# An antibody Fv against a Stutzerimonas DUF1652 protein

The starting design is an antibody Fv set against the helical face of a DUF1652 domain-containing protein from Stutzerimonas. All structures and outcomes here are computed, and none comes from an experiment.

Target: MPITFKMASAIVETAFTPLSCRCSHDLSSARIRIYDAATGEPRLLVAGIQMSGFGTAKAVSKLIGELRHELTVVSLYTSLHQPSRLNSD

Starting design: VH: EVQLQQSGPELVKPGASVKISCKASGYTFTDDNMNWVKQSHGKSLEWIGDIDPDTGKISYNQKFKARATLTVDKSSSTAYMELRSLTSEDSAVYYCVKAILVDDFPFFMDVWGTGTTVTVSS VL: DIVMTQSPASLAVSLGQRATISCRASKSLSNGGNILVHWYQQKPGQPPKLLIYLAKNLESGVPVRFSGSGSGTDFTLNIHPVEEEDVATYYCQHSSERPFTFGSGTKLEIK

Co-folded model of the target and the binder:
């Protein structure tokens, strides 16, 4: 069954505890911000995510896996990396 | 509208088996997990197991593993639960439940079936 | 198995007042899973219905007078103000590991 963006977002936002995660979207794409809960310091910003990535439980599971991978890459280059790898914001 | 329509009530003798059907409609059957839950005396809820209709992967509650079998028929969008070697303690309402499963966890049961009452006679 | 201890077993509340239902997990739920608790409402003669998912998120169509909170081992469902249609049994459930288990239920009545 298709799931709502609200439900999909809630699932994604819980997957990165103790980090905070916030999902938002416009008409055609979504954005995800992962940041330190206490300081607000950005850890990962991803834009341009297709809305279909939030449409089913299986799609959301794949999305979470990709975000976890990206967080690992960003943490390896912490002194050299911007919070977002996409430069779209 | 998502609907899970279950087969009708069953009256069976001790030692017999029952096979309950659950026909899904209103969504793509292979997209979500199917769970089975037992409700005893209109109160206690117990998870029996789940099946991924896409892959056929099954997980059982150890309490039921020896006596329960979960199957699916993709072509009819129907899930089945067979429970064998019935005793009076198996008298209950059985629900199929669609669940959203992410990363094997977390998942929550978002749509419940109509329920099937099983009565095991003495 | 994780045991979900739900209290009280029954609760009688005047219309317009607050109902508070507690659920405690027998061990700390694992990383990310410390909010993997869900609440179901079962009205007489009906199947259970998802009310709150992931501790605090209201399912579509659920009135805002329902709220959920908690983490770790302690979780709470609040209903304020209580209305006639809230007469039901409420169950918590965890999904942090298999087997998934439910609380024993709390029957809400209007006094």
């Amino acid at each position: 069954m298709p799931i709502t963006f609200k439900m999909a977002s809630a699932i994604v936002e819980t997957a990165f505890t103790p980090l905070s995660c916030r999902c938002s979207h416009d008409l055609s794409s979504a954005r995800i911000r992962i940041y330190d809960a206490a300081t607000g310091e950005p850890r990962l910003l991803v834009a341009g995510i297709q809305m279909s990535g939030f449409g089913t439980a299986k799609a959301v599971s794949k999305l979470i896996g990709e975000l976890r991978h990206e967080l690992t890459v960003v943490s390896l280059y912490t002194s050299l990396h911007q919070p977002s790898r996409l430069n779209s914001d | 509208e998502v609907q899970l329509q279950q087969s009708g009530p069953e009256l069976v003798k001790p030692g017999a088996s029952v096979k309950i059907s659950c026909k899904a409609s209103g969504y793509t059957f292979t997209d979500d997990n199917m769970n089975w839950v037992k409700q005893s005396h209109g109160k206690s809820l117990e998870w029996i197991g789940d099946i991924d209709p896409d892959t056929g992967k099954i997980s059982y509650n150890q309490k039921f593993k020896a006596r329960a079998t979960l199957t699916v028929d993709k072509s009819s969008s129907t899930a089945y639960m067979e429970l064998r070697s019935l005793t009076s303690e198996d008298s209950a309402v059985y629900y199929c439940v669609k669940a959203i499963l992410v990363d094997d966890f977390p998942f929550f049961m978002d749509v419940w079936g109509t329920g099937t009452t099983v009565t095991v006679s003495s | 198995d994780i045991v979900m201890t739900q209290s009280p077993a029954s609760l009688a509340v005047s219309l317009g007042q607050r109902a508070t239902i507690s659920c405690r997990a027998s061990k700390s739920l694992s990383n990310g899973g410390n909010i993997l608790v869900h609440w179901y409402q079962q009205k007489p003669g009906q199947p259970p219905k998802l009310l709150i998912y992931l501790a605090k998120n209201l399912e579509s169509g659920v009135p805002v007078r329902f709220s959920g909170s908690g983490s770790g081992t302690d979780f709470t469902l609040n209903i304020h103000p209580v209305e006639e249609e809230d007469v039901a049994t409420y169950y918590c459930q965890h999904s942090s590991e298999r087997p998934f288990t439910f609380g024993s239920g709390t029957k809400l009545e209007i006094k």

Numbering is sequential along each chain. Binder residues are labelled heavy or light, and unlabelled residues belong to the target.

Heavy CDR-H3 lies across I3, M7, I11 and the helix running from A57 to R68. Heavy D52 and D54 form salt bridges with K58, while the light chain meets K6, M7, A10, I11 and T14.

## 1. Heavy D103L and light R98Y

Heavy D103 hydrogen-bonds to S61 and pairs with R68; light R98 has no stable contact. The replacements are predicted to improve binding and become the current lead.

Heavy L103 rests against S61 and I64, with a backbone hydrogen bond to S61, while light Y98 stays unengaged. Nonpolar burial may outweigh the lost salt bridge, though neither replacement is tested alone.

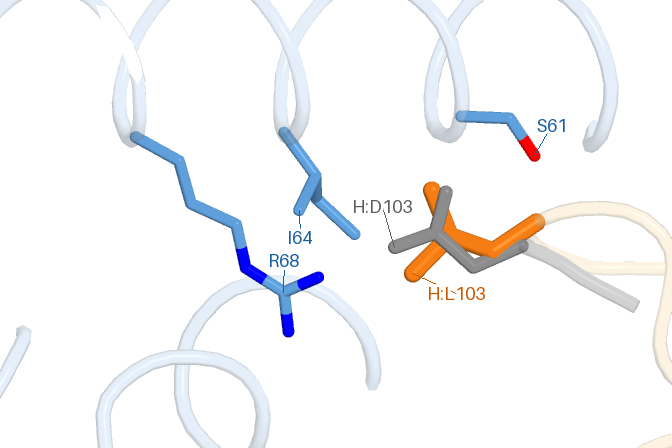
Heavy D103L beside S61, I64 and R68, with the old side chain gray, the new one orange and the target blue. Dashes in these pictures mark polar contacts in a single prediction; the text goes by what most predictions agree on, which may be fewer bonds.

## 2. Heavy I100F and L103F

Heavy I100 contacts M7, and heavy L103 meets S61 and I64. The calculation strongly disfavors this design, so the lead stands.

No reliable binding mode emerges. One or both rings may be too bulky for these sites.

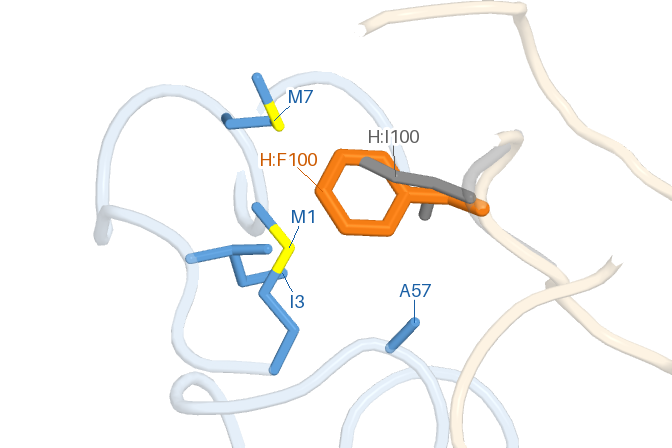
Heavy I100F with M1, I3, M7 and A57.

## 3. Heavy L101K and P106F

Heavy L101 grazes A57 and S61, while heavy P106 makes no lasting contact. This pair is expected to enhance affinity and is carried forward.

Heavy K101 remains peripheral, but heavy F106 covers I11, T14 and A15. Heavy V102 gains V60 as some contacts with M1 disappear. The added nonpolar coverage is a plausible cause.

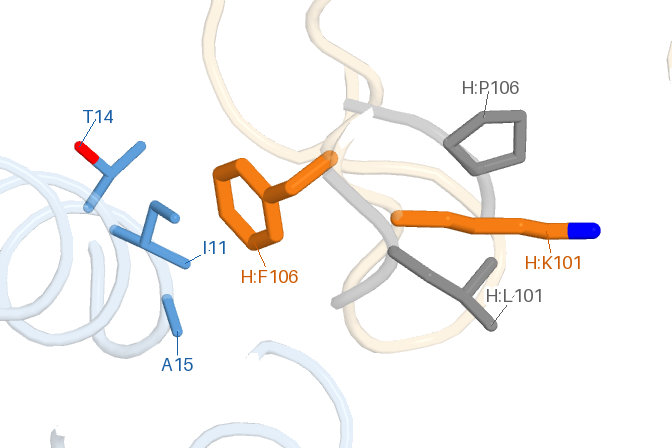
Heavy P106F and L101K with I11, T14 and A15, the old binder laid onto the new pose.

## 4. Heavy I100E and L103I

Heavy I100 lies against I3 and M7, and heavy L103 against S61 and I64. The changes are predicted to be highly deleterious and are dropped.

The complex cannot be modelled with confidence. Burying a carboxylate among nonpolar residues is probably costly, though isoleucine's branching could also interfere.

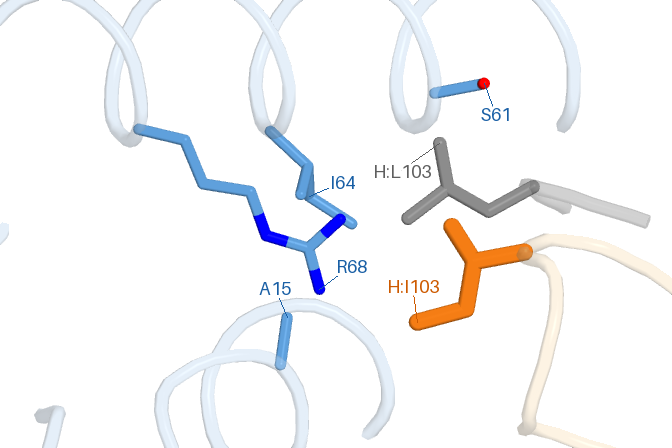
Heavy L103I with A15, S61, I64 and R68.

## 5. Light Y53N and L58I

Light Y53, a framework residue, contacts M7; the backbone of light L58 hydrogen-bonds to K6. Binding is predicted to be severely impaired, leaving the lead unchanged.

Placement becomes uncertain. Asparagine may fail to reproduce tyrosine's fit against M7, or isoleucine may disturb the neighboring loop.

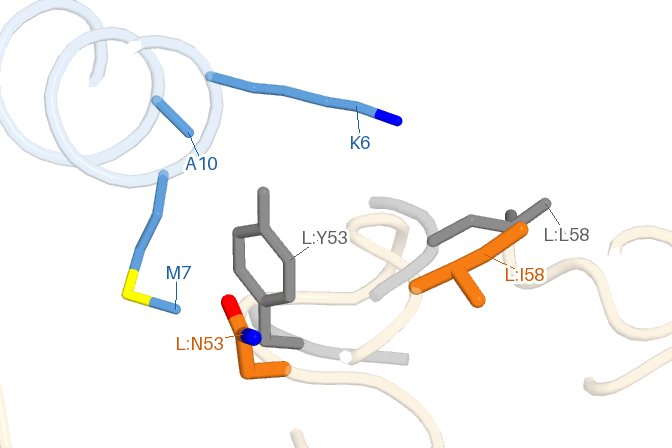
Light Y53N and L58I with K6, M7 and A10.

## 6. Light L54M and S60T

Light L54 touches A10 and I11, and light S60 brushes T4. The replacements are predicted to be roughly neutral and are not kept.

Light M54 meets I11 and T14, and light T60 stays marginal. One hydrophobic contact seems simply to substitute for another.

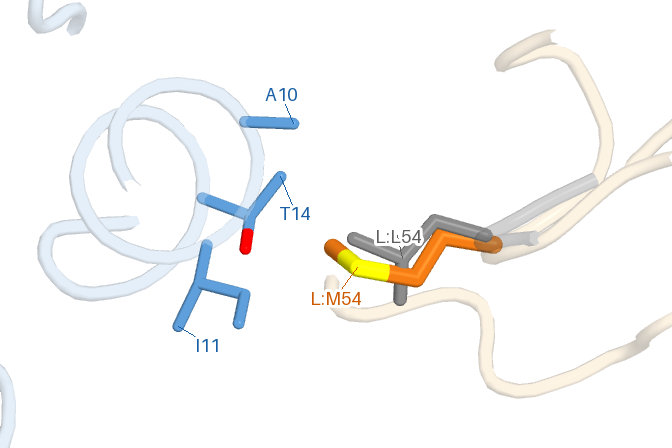
Light L54M with A10, I11 and T14.

## 7. Heavy F108L and light N31Y

Heavy F108 sits against I11, while light N31 has no consistent partner. The calculation favors this design, which becomes the current lead.

Heavy L108 contacts M7, and light Y31 skims T14 and T17. Heavy F105 gains I11, A15 and I64, while heavy F106 gives up T14 and A15 and light L54 loses I11. The smaller leucine may let the loop settle with heavy F105 bridging the helices, although the tyrosine could contribute.

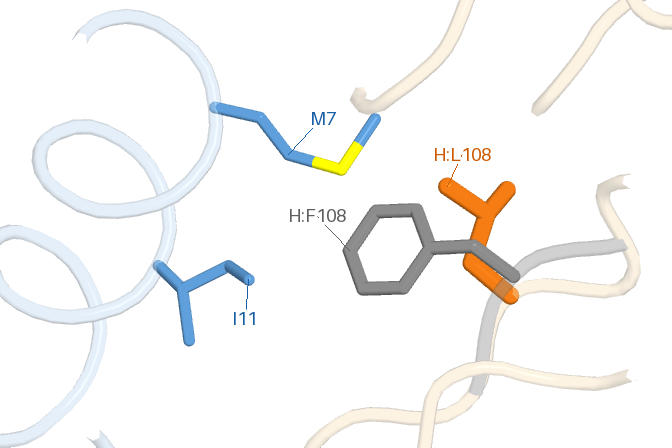
Heavy F108L with M7 and I11.

## 8. Heavy V102L and F105W

Heavy V102 nestles among I11, A57, V60 and S61; heavy F105 spans I11, T14, A15 and I64. The pair is expected to reduce affinity sharply and is discarded.

No dependable structure results. Both side chains grow, which may overfill the space between the helices.

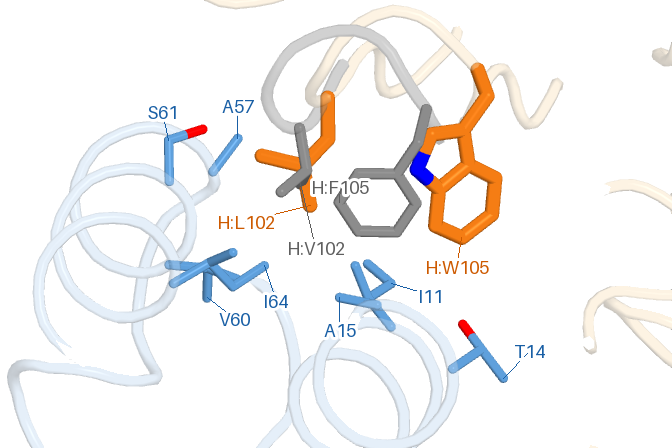
Heavy V102L and F105W with I11, T14, A15, A57, V60, S61 and I64.

## 9. Heavy F105D and light G32R

Heavy F105 covers I11, T14, A15 and I64, and light G32 only just reaches T17. This design is predicted to impair binding, so the lead holds.

Heavy D105 forms a salt bridge with R68 but abandons the ring's contacts, and light R32 brings positive charge near that same arginine. Lost burial and repulsion probably outweigh the new ion pair.

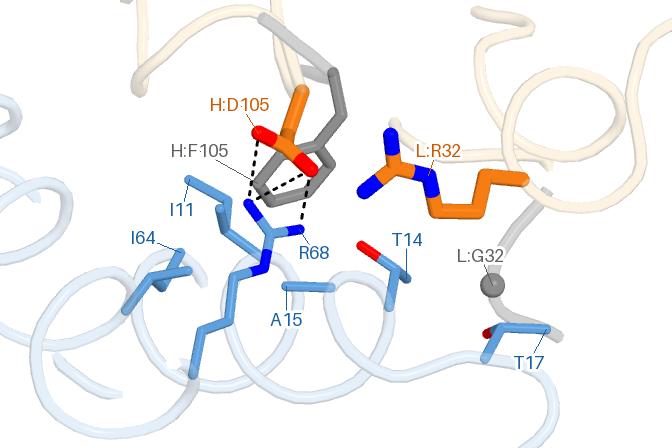
Heavy F105D and light G32R with I11, T14, A15, T17, I64 and R68.

## 10. Heavy V102L and light G32H

Heavy V102 contacts I11, A57, V60 and S61, while light G32 lies at the margin by T17. The design is heavily disfavored by the calculation and set aside.

Both new residues keep those neighbors, but heavy L103 loses its backbone hydrogen bond to S61. Leucine may nudge the loop out of place, though the contacts only partly explain so large a change.

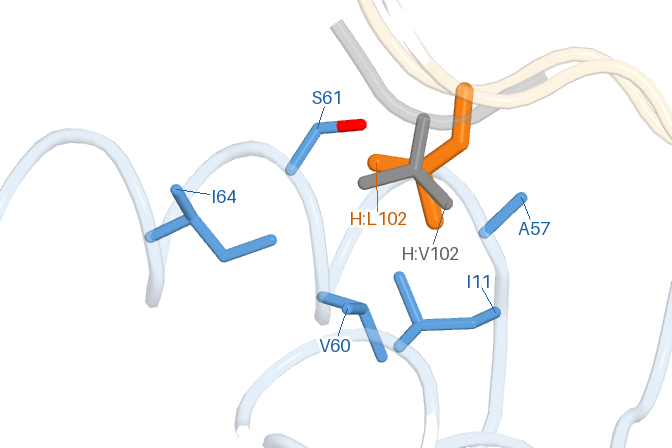
Heavy V102L with I11, A57, V60, S61 and I64.

## 11. Heavy F106R and light Y53F

Heavy F106 rests on I11, and light Y53 on M7. These replacements are predicted to impair binding greatly and are not adopted.

The Fv has no well-defined position. Arginine is a poor partner for I11, but the missing tyrosine hydroxyl may matter too.

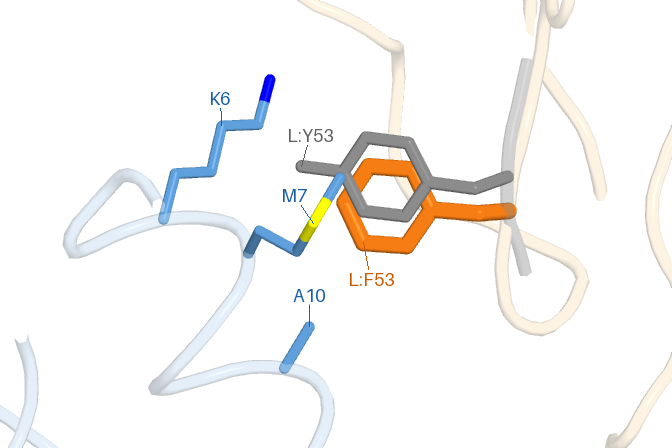
Light Y53F with K6, M7 and A10.

## 12. Heavy T55D and F106P

Heavy T55 has no steady partner, and heavy F106 touches I11. A large drop in affinity is expected, and the lead stays.

Neither new residue engages the target. Heavy F107 picks up I11, but heavy F105 loses it, and heavy V102 loses A57 and V60. This suggests that heavy F106 helps position its neighbors, although the aspartate's effect is not separated.

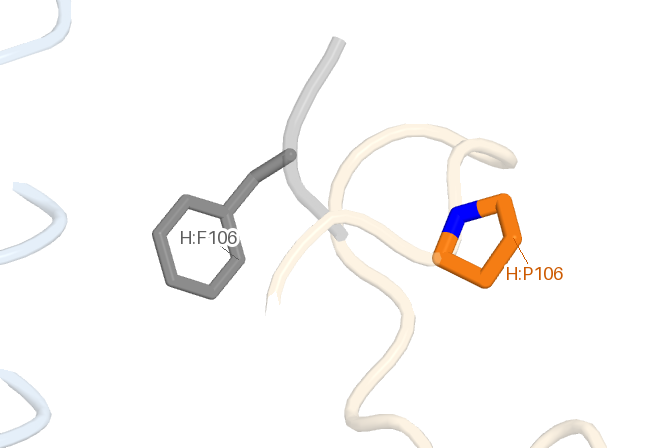
Heavy F106P, with the old binder laid onto the new pose and no target residue close enough to draw.

## 13. Heavy G26V and light Y53Q

Heavy G26 brushes M1, and light Y53 contacts M7. The calculation strongly disfavors the pair, which is left behind.

The modelled arrangement is unreliable. Glutamine may fit M7 poorly, or valine may strain a turn suited to glycine.

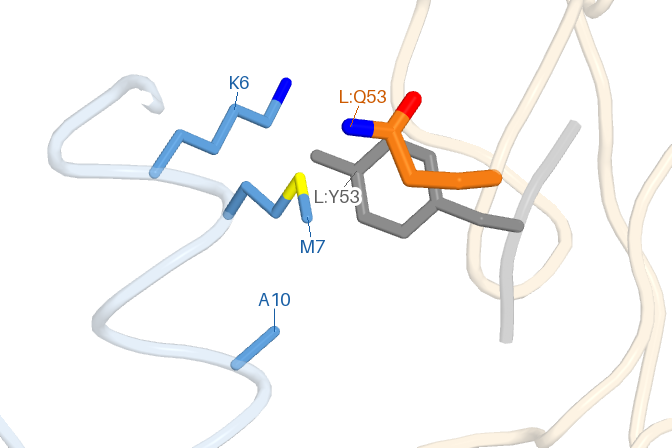
Light Y53Q with K6, M7 and A10.

## 14. Heavy D31E and F106S

Heavy D31 lightly touches K58, while heavy F106 meets I11. The changes are predicted to be very deleterious, so the lead is retained.

There is no trustworthy structure to inspect. Losing the ring seems a likelier cause than lengthening a peripheral acid.

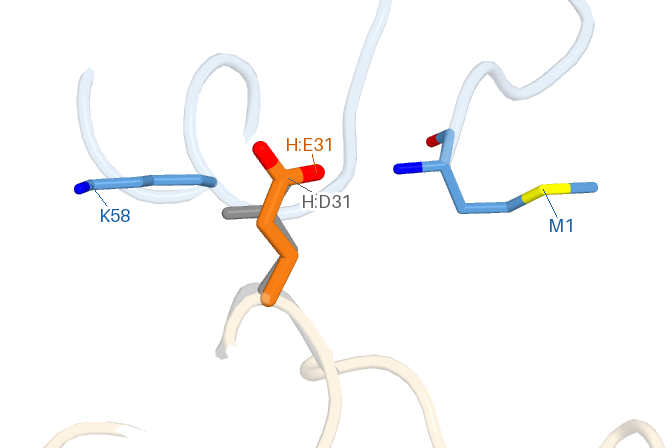
Heavy D31E with M1 and K58.

## 15. Heavy F106Y and light L58M

Heavy F106 contacts I11, and the light L58 backbone bonds to K6. The design is expected to reduce affinity substantially and is not taken forward.

Both contacts survive, and heavy Y106 and light N34 gain hydrogen bonds to T14. However, the pose shifts and heavy F105 loses I11, A15 and I64. The polar gains apparently cannot repay that lost burial.

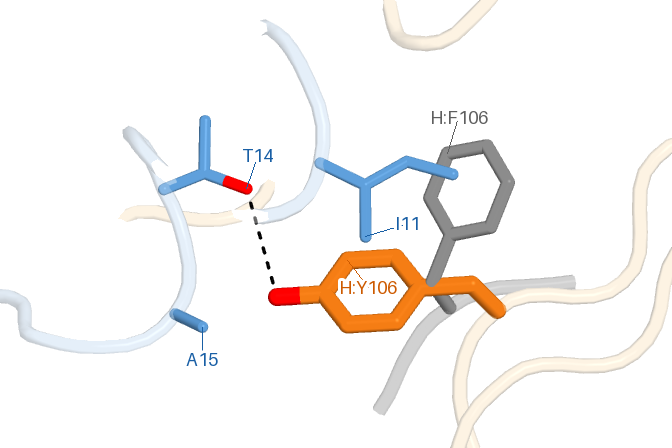
Heavy F106Y with I11, T14 and A15.

## The final design and what the target wants

Design 7 is the best overall, with a confidently modelled interface and far better predicted binding than the start. It carries heavy L101K, D103L, P106F and F108L, and light N31Y and R98Y.

Final design: VH: EVQLQQSGPELVKPGASVKISCKASGYTFTDDNMNWVKQSHGKSLEWIGDIDPDTGKISYNQKFKARATLTVDKSSSTAYMELRSLTSEDSAVYYCVKAIKVLDFFFLMDVWGTGTTVTVSS VL: DIVMTQSPASLAVSLGQRATISCRASKSLSYGGNILVHWYQQKPGQPPKLLIYLAKNLESGVPVRFSGSGSGTDFTLNIHPVEEEDVATYYCQHSSEYPFTFGSGTKLEIK

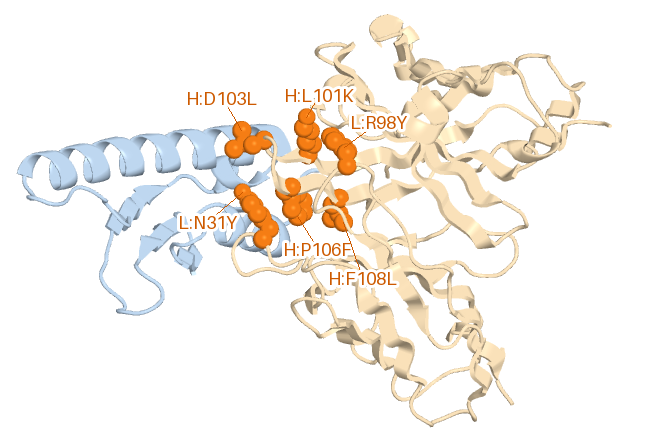
The final complex, with the target pale blue, the binder pale orange and side chains that differ from the start as orange spheres.

The predictions favor closely fitted hydrophobic side chains in CDR-H3. Heavy I100 covers I3 and M7, with heavy L108 also on M7. Compact heavy V102 fits among I11, A57, V60 and S61, and heavy L103 reaches I64 while its backbone bonds to S61. Heavy F105 bridges the helices, supported by heavy F106 on I11.

Around this core, the favored design keeps heavy D54 paired with K58, light Y53 on M7, light N34 against T14 and the light L58 backbone bonded to K6. Light L54, on A10, appears to tolerate methionine.

Because every replacement comes paired, lessons about single positions remain inferences. The predictions argue against enlarging heavy V102, putting charge into the hydrophobic core, trading its burial for polar bonds, or replacing heavy F106, light G32 or light Y53, even with close analogues.